User: The target is N5-carboxyaminoimidazole ribonucleotide mutase from Candidatus Gottesmanbacteria.

Target sequence: MIVIIAGSERDAETYKEIARNLEKFLVPFKVHIASAHKTPEYLLKILDSYEKKQKPLIYICVAGRSNALGGFVDAHTVYPVINCPPKSAAFAGLDILSSLRMPSGIAALTVLEADQASLAAVKMLALQNKRLKNKIVTFQNQMKKEVLKINQ

Starting nanobody, numbered sequentially: QVQLQESGGGLVQAGGSLRLSCAASGQTFRIGAMGWFRQAPGKEREFVALIFSYSGDTYYADSVQGRFTISRDNAETTVYLQMNSLKPEDTAVYYCAASDGITLSPNGEDAYWGQGTQVTVSS

This is the structural model for those sequences.
């Protein structure tokens, strides 16, 4: 299962695109709105609920500017965490460093494009899921087919 | 919480058409899919149609394929069921459903349900 946590409803364009791509792969997912800065106790409650299940799980965290979300989530889970920050021109685009420059002991990944963040999470789940692996192969074959079609 | 409000049911002659509507409100970001189920008297509730909230991909029961079309209003969380070429066996209470996740279950676990709207098809 994939858990999408967005820091705000303002991130709707990004988390909706992630969800759209997960639906195409028929991957179970949940969406939560919680802020590491503004609602840390509520965020911990969400994380505790998933950690108790002890099942394969990937977090995708959507927050920008001074991004605390991915690092916060990564520190509270044994499962992989992917930052997918919304597109931003803030600080001449340097706000992306808050998603890339994680403190020591924090292993949150960063994937900039929403469709690629979804695919990365699906690939991680596919390590233990043959059905998802086959869906990825089908997806990759479609891309190859479109490129080769240009040479006809 | 998510609330669902159906409308558009009624009486129609065989071969006729009806359009059902379902408006969702509340925490609609939790909805992964919306769809329609129906229950005829003395029968169990059965799947009719489903639309994924984000991709818009649609799925139909074999009994309605080609006659019914599910669609949505992208600006609002409203889902429609266009029912054409109606038959007496389509007579049922039609329930709108929304799932927390991507799967609608006929048992209703992890789903939100409307109150239902009666569709009656006379011969």

Model: All structures and binding changes here are predicted, not measured.

User: Step 1 mutates the binder: F to Y at position 29, G to M at 32, F to V at 52 and I to T at 102. F29 touches target V31 to I33, G32 grazes E23, F52 meets E23 and L26, and I102 covers E23 and L26 to F29. Does binding improve?

Model: No, predicted binding is worse. No reliable pose emerges, so no single mutation can be blamed.

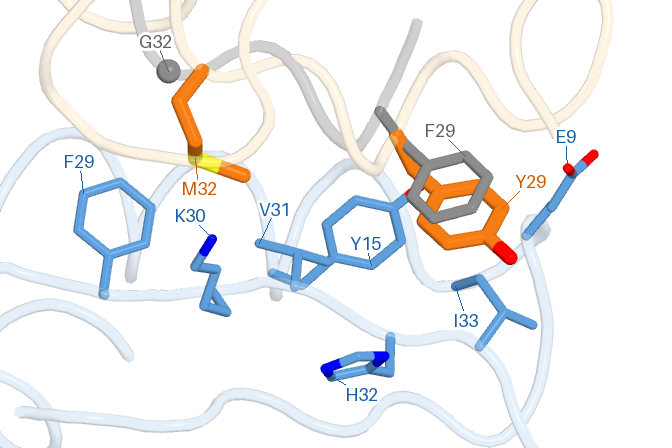
Binder F to Y at 29 and G to M at 32 near target V31 to I33, with old side chains gray, new ones orange and target residues blue. Here and below, any dashes link polar atoms that lie close in one sampled model; the description keeps to bonds found in a majority of the models.

User: Would R to I at position 30 and F to Y at 52 loosen the hold? R30 has no stable contact; F52 rests on target E23 and L26.

Model: Yes, the predicted hold loosens, and the pose is uncertain. An added hydroxyl may fit poorly beside target L26.

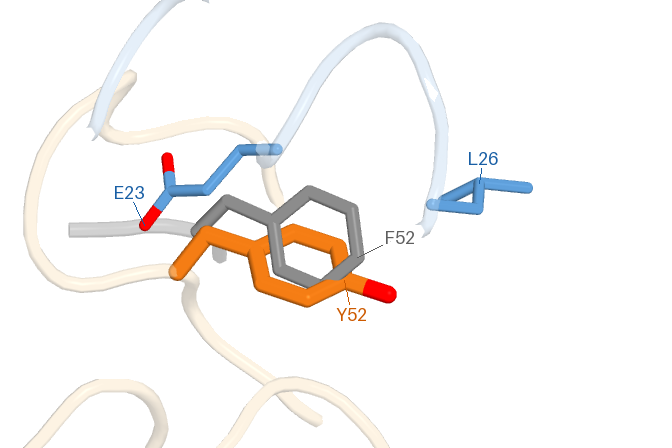
F to Y at 52, with target E23 and L26.

User: Would G to M at position 32, D to L at 57, G to I at 101 and I to S at 102 destabilise the complex? G32 grazes target E23, D57 lacks steady contacts, G101 brushes F29 and K30, and I102 covers E23 and L26 to F29.

Model: No, the complex is likely stabilised, and this becomes the parent sequence. M32 reaches target V31, L57 meets K24, I101 lies against M1, P28 and K30, and S102 hydrogen-bonds to the backbone of V27 and F29. Added nonpolar packing and backbone bonding may together outweigh contacts lost by binder F29 and S53.

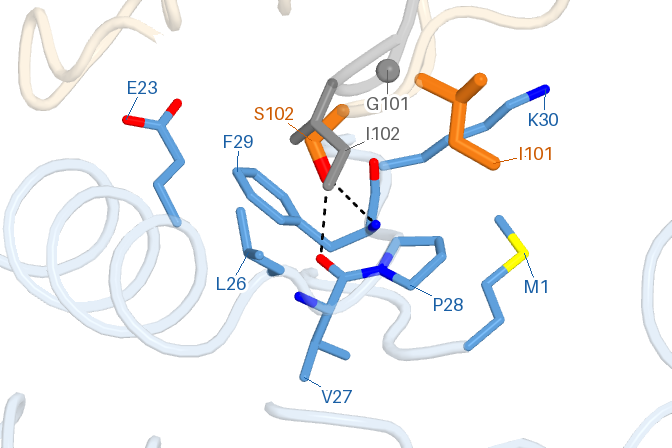
I to S at 102 and G to I at 101, with target M1 and V27 to K30.

User: D100 forms a salt bridge with target K30. Does D to T at position 100 improve on the parent sequence?

Model: Yes, predicted binding improves, and the mutation is kept. T100 only brushes target F29 and K30, and S102 loses some hydrogen bonds, so the contacts don't explain the gain.

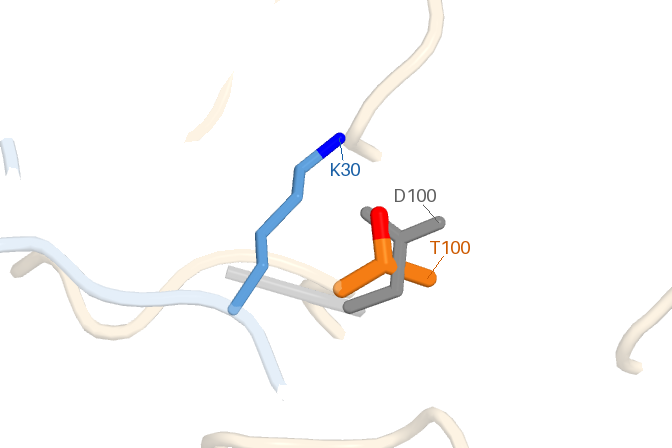
D to T at 100, with target K30.

User: Evaluate Y to R at position 54 and Y to W at 59: better, worse or equivalent? Y54 lies against target K16, A19, R20, E23 and F29; Y59 touches L26.

Model: A far worse binder in prediction, with no dependable pose. Arginine may be repelled by target K16 and R20, though W59 could contribute.

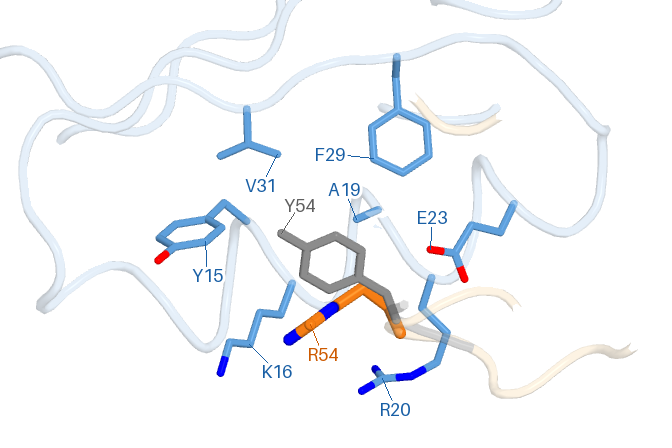
Y to R at 54, with target K16, A19, R20 and E23.

User: Do M to R at position 34 and F to M at 52 help binding? M34 has no steady contact; F52 touches target E23 and L26.

Model: No, it is predicted to bind worse. R34 makes no steady contact either, while M52 keeps target E23 but loses L26, suggesting that the ring bridges them better.

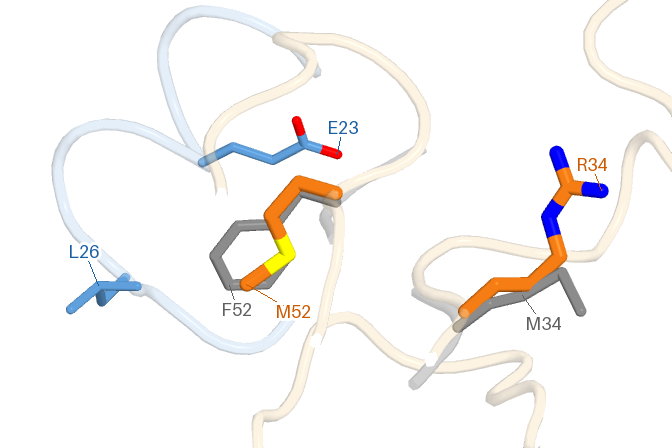
F to M at 52 and M to R at 34, with target E23 and L26.

User: Would F to G at position 52, Y to Q at 54, L to E at 57 and T to Q at 100 loosen the hold? F52 and Y54 flank target E23, L57 touches K24, and T100 grazes F29 and K30.

Model: Yes, the modelled hold loosens greatly, leaving no trustworthy pose. Removing both rings probably strips away much of the packing on the target helix.

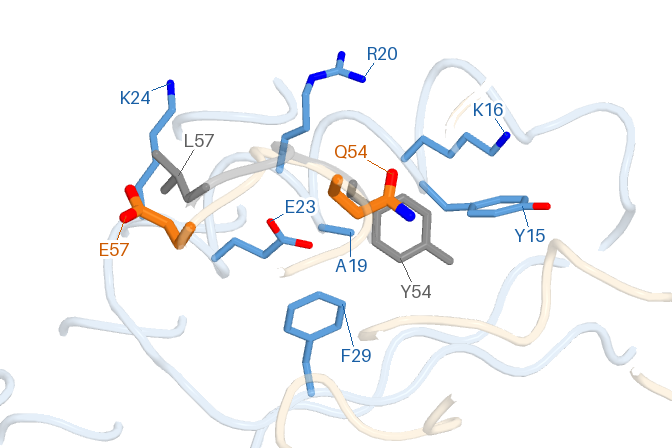
Y to Q at 54 and L to E at 57, with target R20, E23 and K24.

User: Y59 touches target L26. Would Y to R at position 59 destabilise the complex?

Model: No, stability likely stays about the same, so the parent sequence stands. R59 still touches target L26, perhaps through its hydrocarbon stem, and S102 regains its hydrogen bonds.

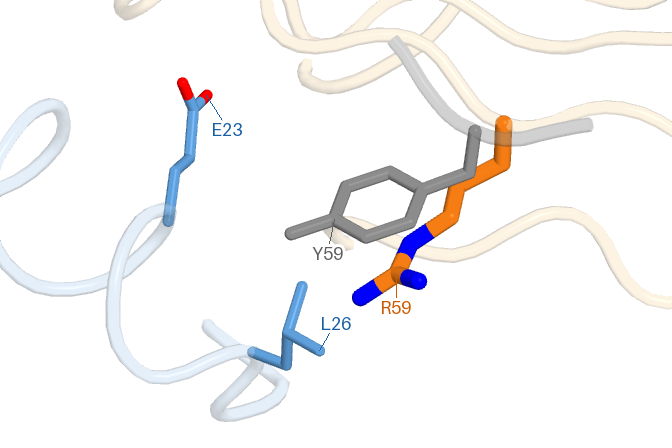
Y to R at 59, with target E23 and L26.

User: S53 grazes target E23, and I101 contacts M1, P28 and K30. Do S to T at position 53 and I to P at 101 improve on the parent sequence?

Model: No, predicted binding declines sharply, without a reliable pose. Proline restricts the backbone and might distort CDR3, though T53 may share the blame.

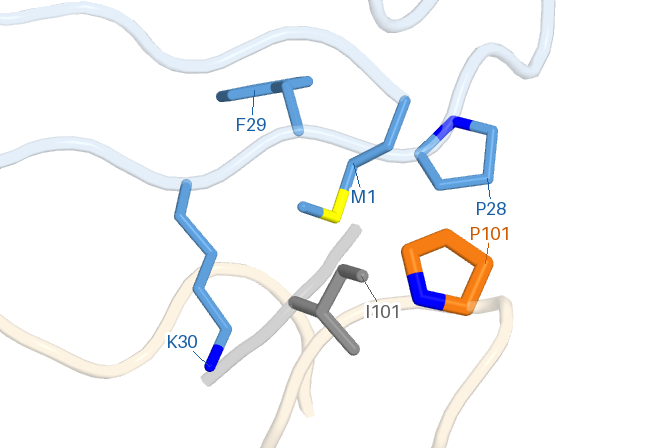
I to P at 101, overlaid on the earlier pose, with target M1, P28 and K30.

User: Evaluate S to A at position 55. S55 hydrogen-bonds to target E23 through both side chain and backbone.

Model: About equivalent in prediction, and not kept. A55 retains the backbone bond and packing with target E23, so the hydroxyl seems dispensable.

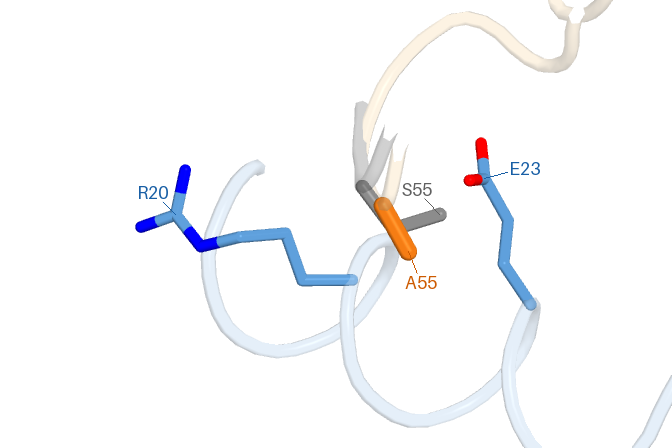
S to A at 55, with target R20 and E23.

User: Do Y to W at position 54, S to R at 55, G to A at 56 and Y to M at 59 help binding? Y54 and S55 bond to target E23, G56 grazes it, and Y59 touches L26.

Model: No, predicted binding is much worse, and the pose is unresolved. Larger side chains at 54 to 56 may crowd CDR2 against the helix.

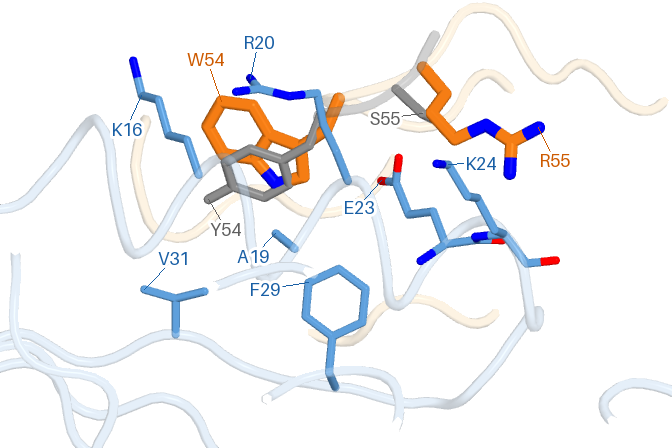
Y to W at 54 and S to R at 55, with target R20, E23 and K24.

User: Neither R30 nor T103 touches the target steadily. Would R to G at position 30 and T to E at 103 loosen the hold?

Model: No, the predicted hold tightens, and both join the parent sequence. E103 rests on target P28, and binder F29 regains target V31 and I33. Glycine may let CDR1 settle closer, but neither mutation is tried alone.

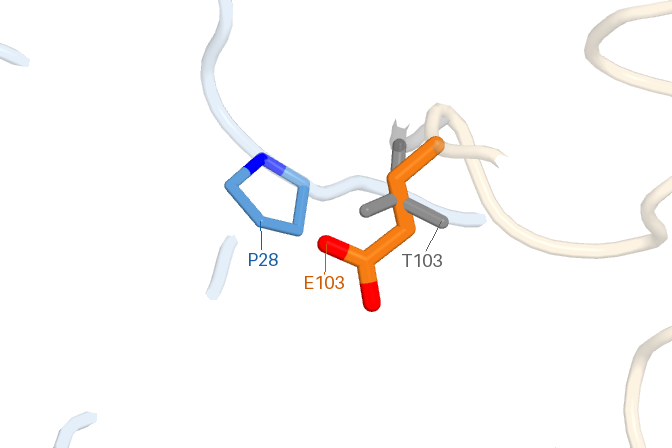
T to E at 103, with target P28.

User: Y59 now has no steady contact. Would Y to R at position 59 destabilise this complex?

Model: No, stability is likely about unchanged, and the parent sequence stays. R59 only skims target L26, suggesting a peripheral position, although S102 again recovers its bonds.

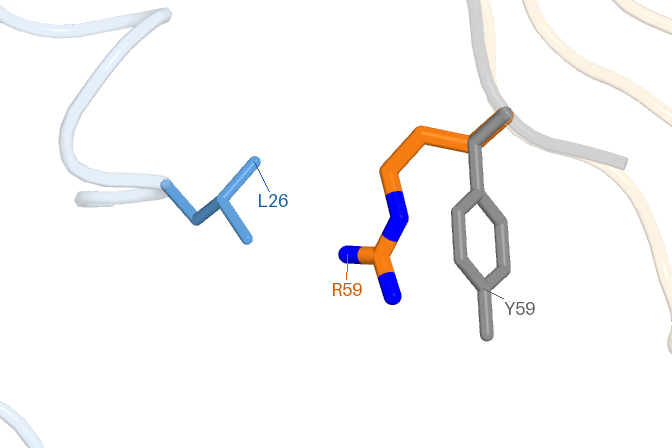
Y to R at 59, with target L26.

User: Binder F29 touches target V31 and I33; Y54 spans K16, A19, R20, E23, F29 and V31. Do F to M at position 29 and Y to H at 54 improve on the parent sequence?

Model: No, predicted binding declines steeply. M29 scarcely reaches target I33, and H54 gains a hydrogen bond to E23 but loses F29 and V31. That bond apparently cannot replace the lost aromatic packing.

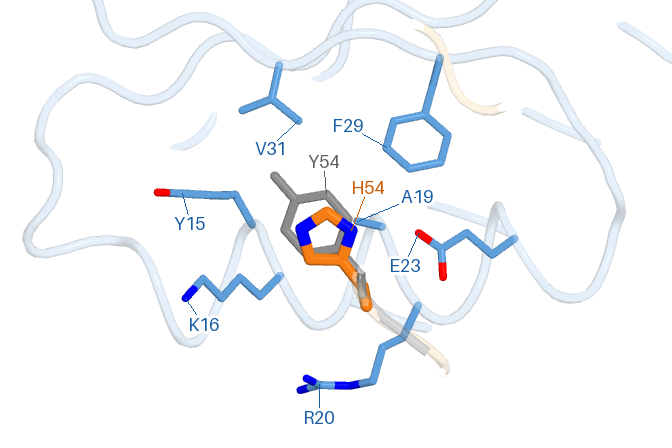
Y to H at 54, with target E23, F29 and V31.

User: Evaluate M to R at position 34, Y to R at 59, N to D at 107 and G to S at 108. None currently has a steady target contact.

Model: A better binder in prediction, and all four are kept. Of these, only R59 grazes the target, at L26. Binder F29 adds target H32 and S102 recovers its bonds, but R59 alone restores those bonds without benefit, so the cause is unclear.

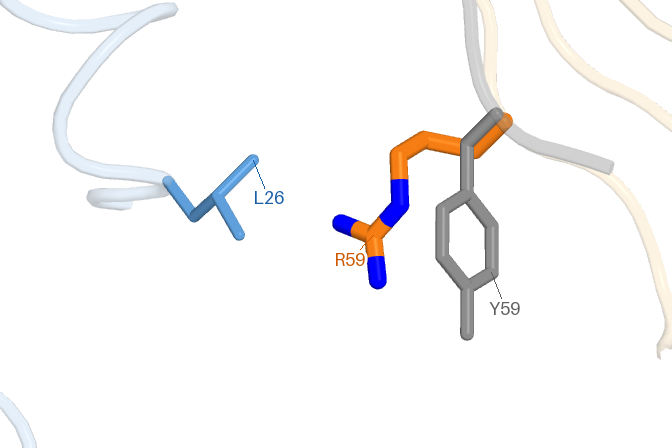
Y to R at 59, with target L26.

User: Do M to V at position 32, F to N at 52, I to A at 101 and E to I at 103 help binding? M32 touches target F29 to V31, F52 meets E23 and L26, I101 covers M1, P28 and K30, and E103 touches P28.

Model: No, predicted binding is far worse. V32 keeps only target F29, N52 only E23 and A101 only K30, while I103 still meets P28. The smaller side chains probably leave gaps.

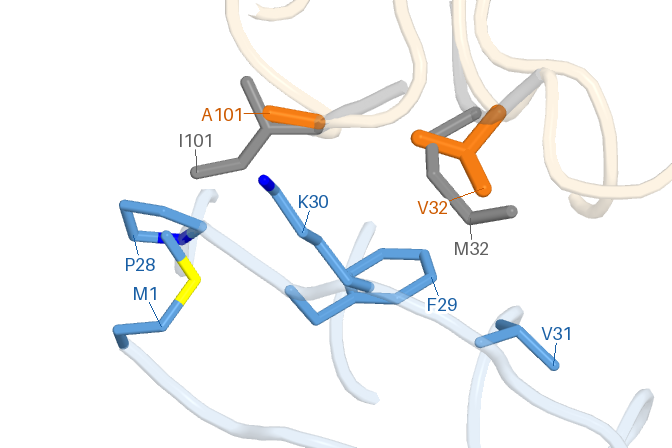
M to V at 32 and I to A at 101, with target M1 and P28 to V31.

User: Which design is best, and what does this target want?

Model: The design from step 15, predicted to bind far better than the start: QVQLQESGGGLVQAGGSLRLSCAASGQTFGIMARGWFRQAPGKEREFVALIFSYSGLTRYADSVQGRFTISRDNAETTVYLQMNSLKPEDTAVYYCAASTISELSPDSEDAYWGQGTQVTVSS

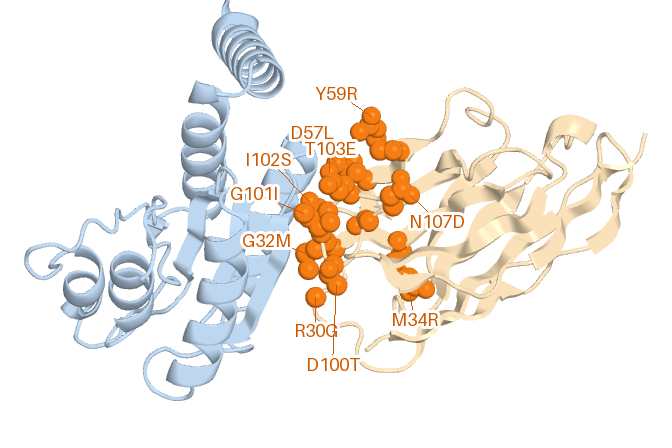
The final complex, target pale blue and binder pale orange, with changed side chains as orange spheres.

The predictions favor keeping three binder rings: F29 against target Y15 and V31 to I33, F52 across E23 and L26, and Y54 between the helix and target F29 and V31. Every variant replacing one fares worse, though always alongside other mutations.

They also favor bulky nonpolar M32 and I101 along the target strand, L57 against K24, and a small polar S102 bonding to the target backbone, all introduced together. Position 55 accepts serine or alanine, whose backbone bonds to target E23, and 59 accepts tyrosine or arginine. Threonine beats aspartate at 100, and binder D110 pairs with target K30 in the final model.

The predictions argue against shrinking the packing residues and, more tentatively, against crowding 54 to 56 or placing proline at 101.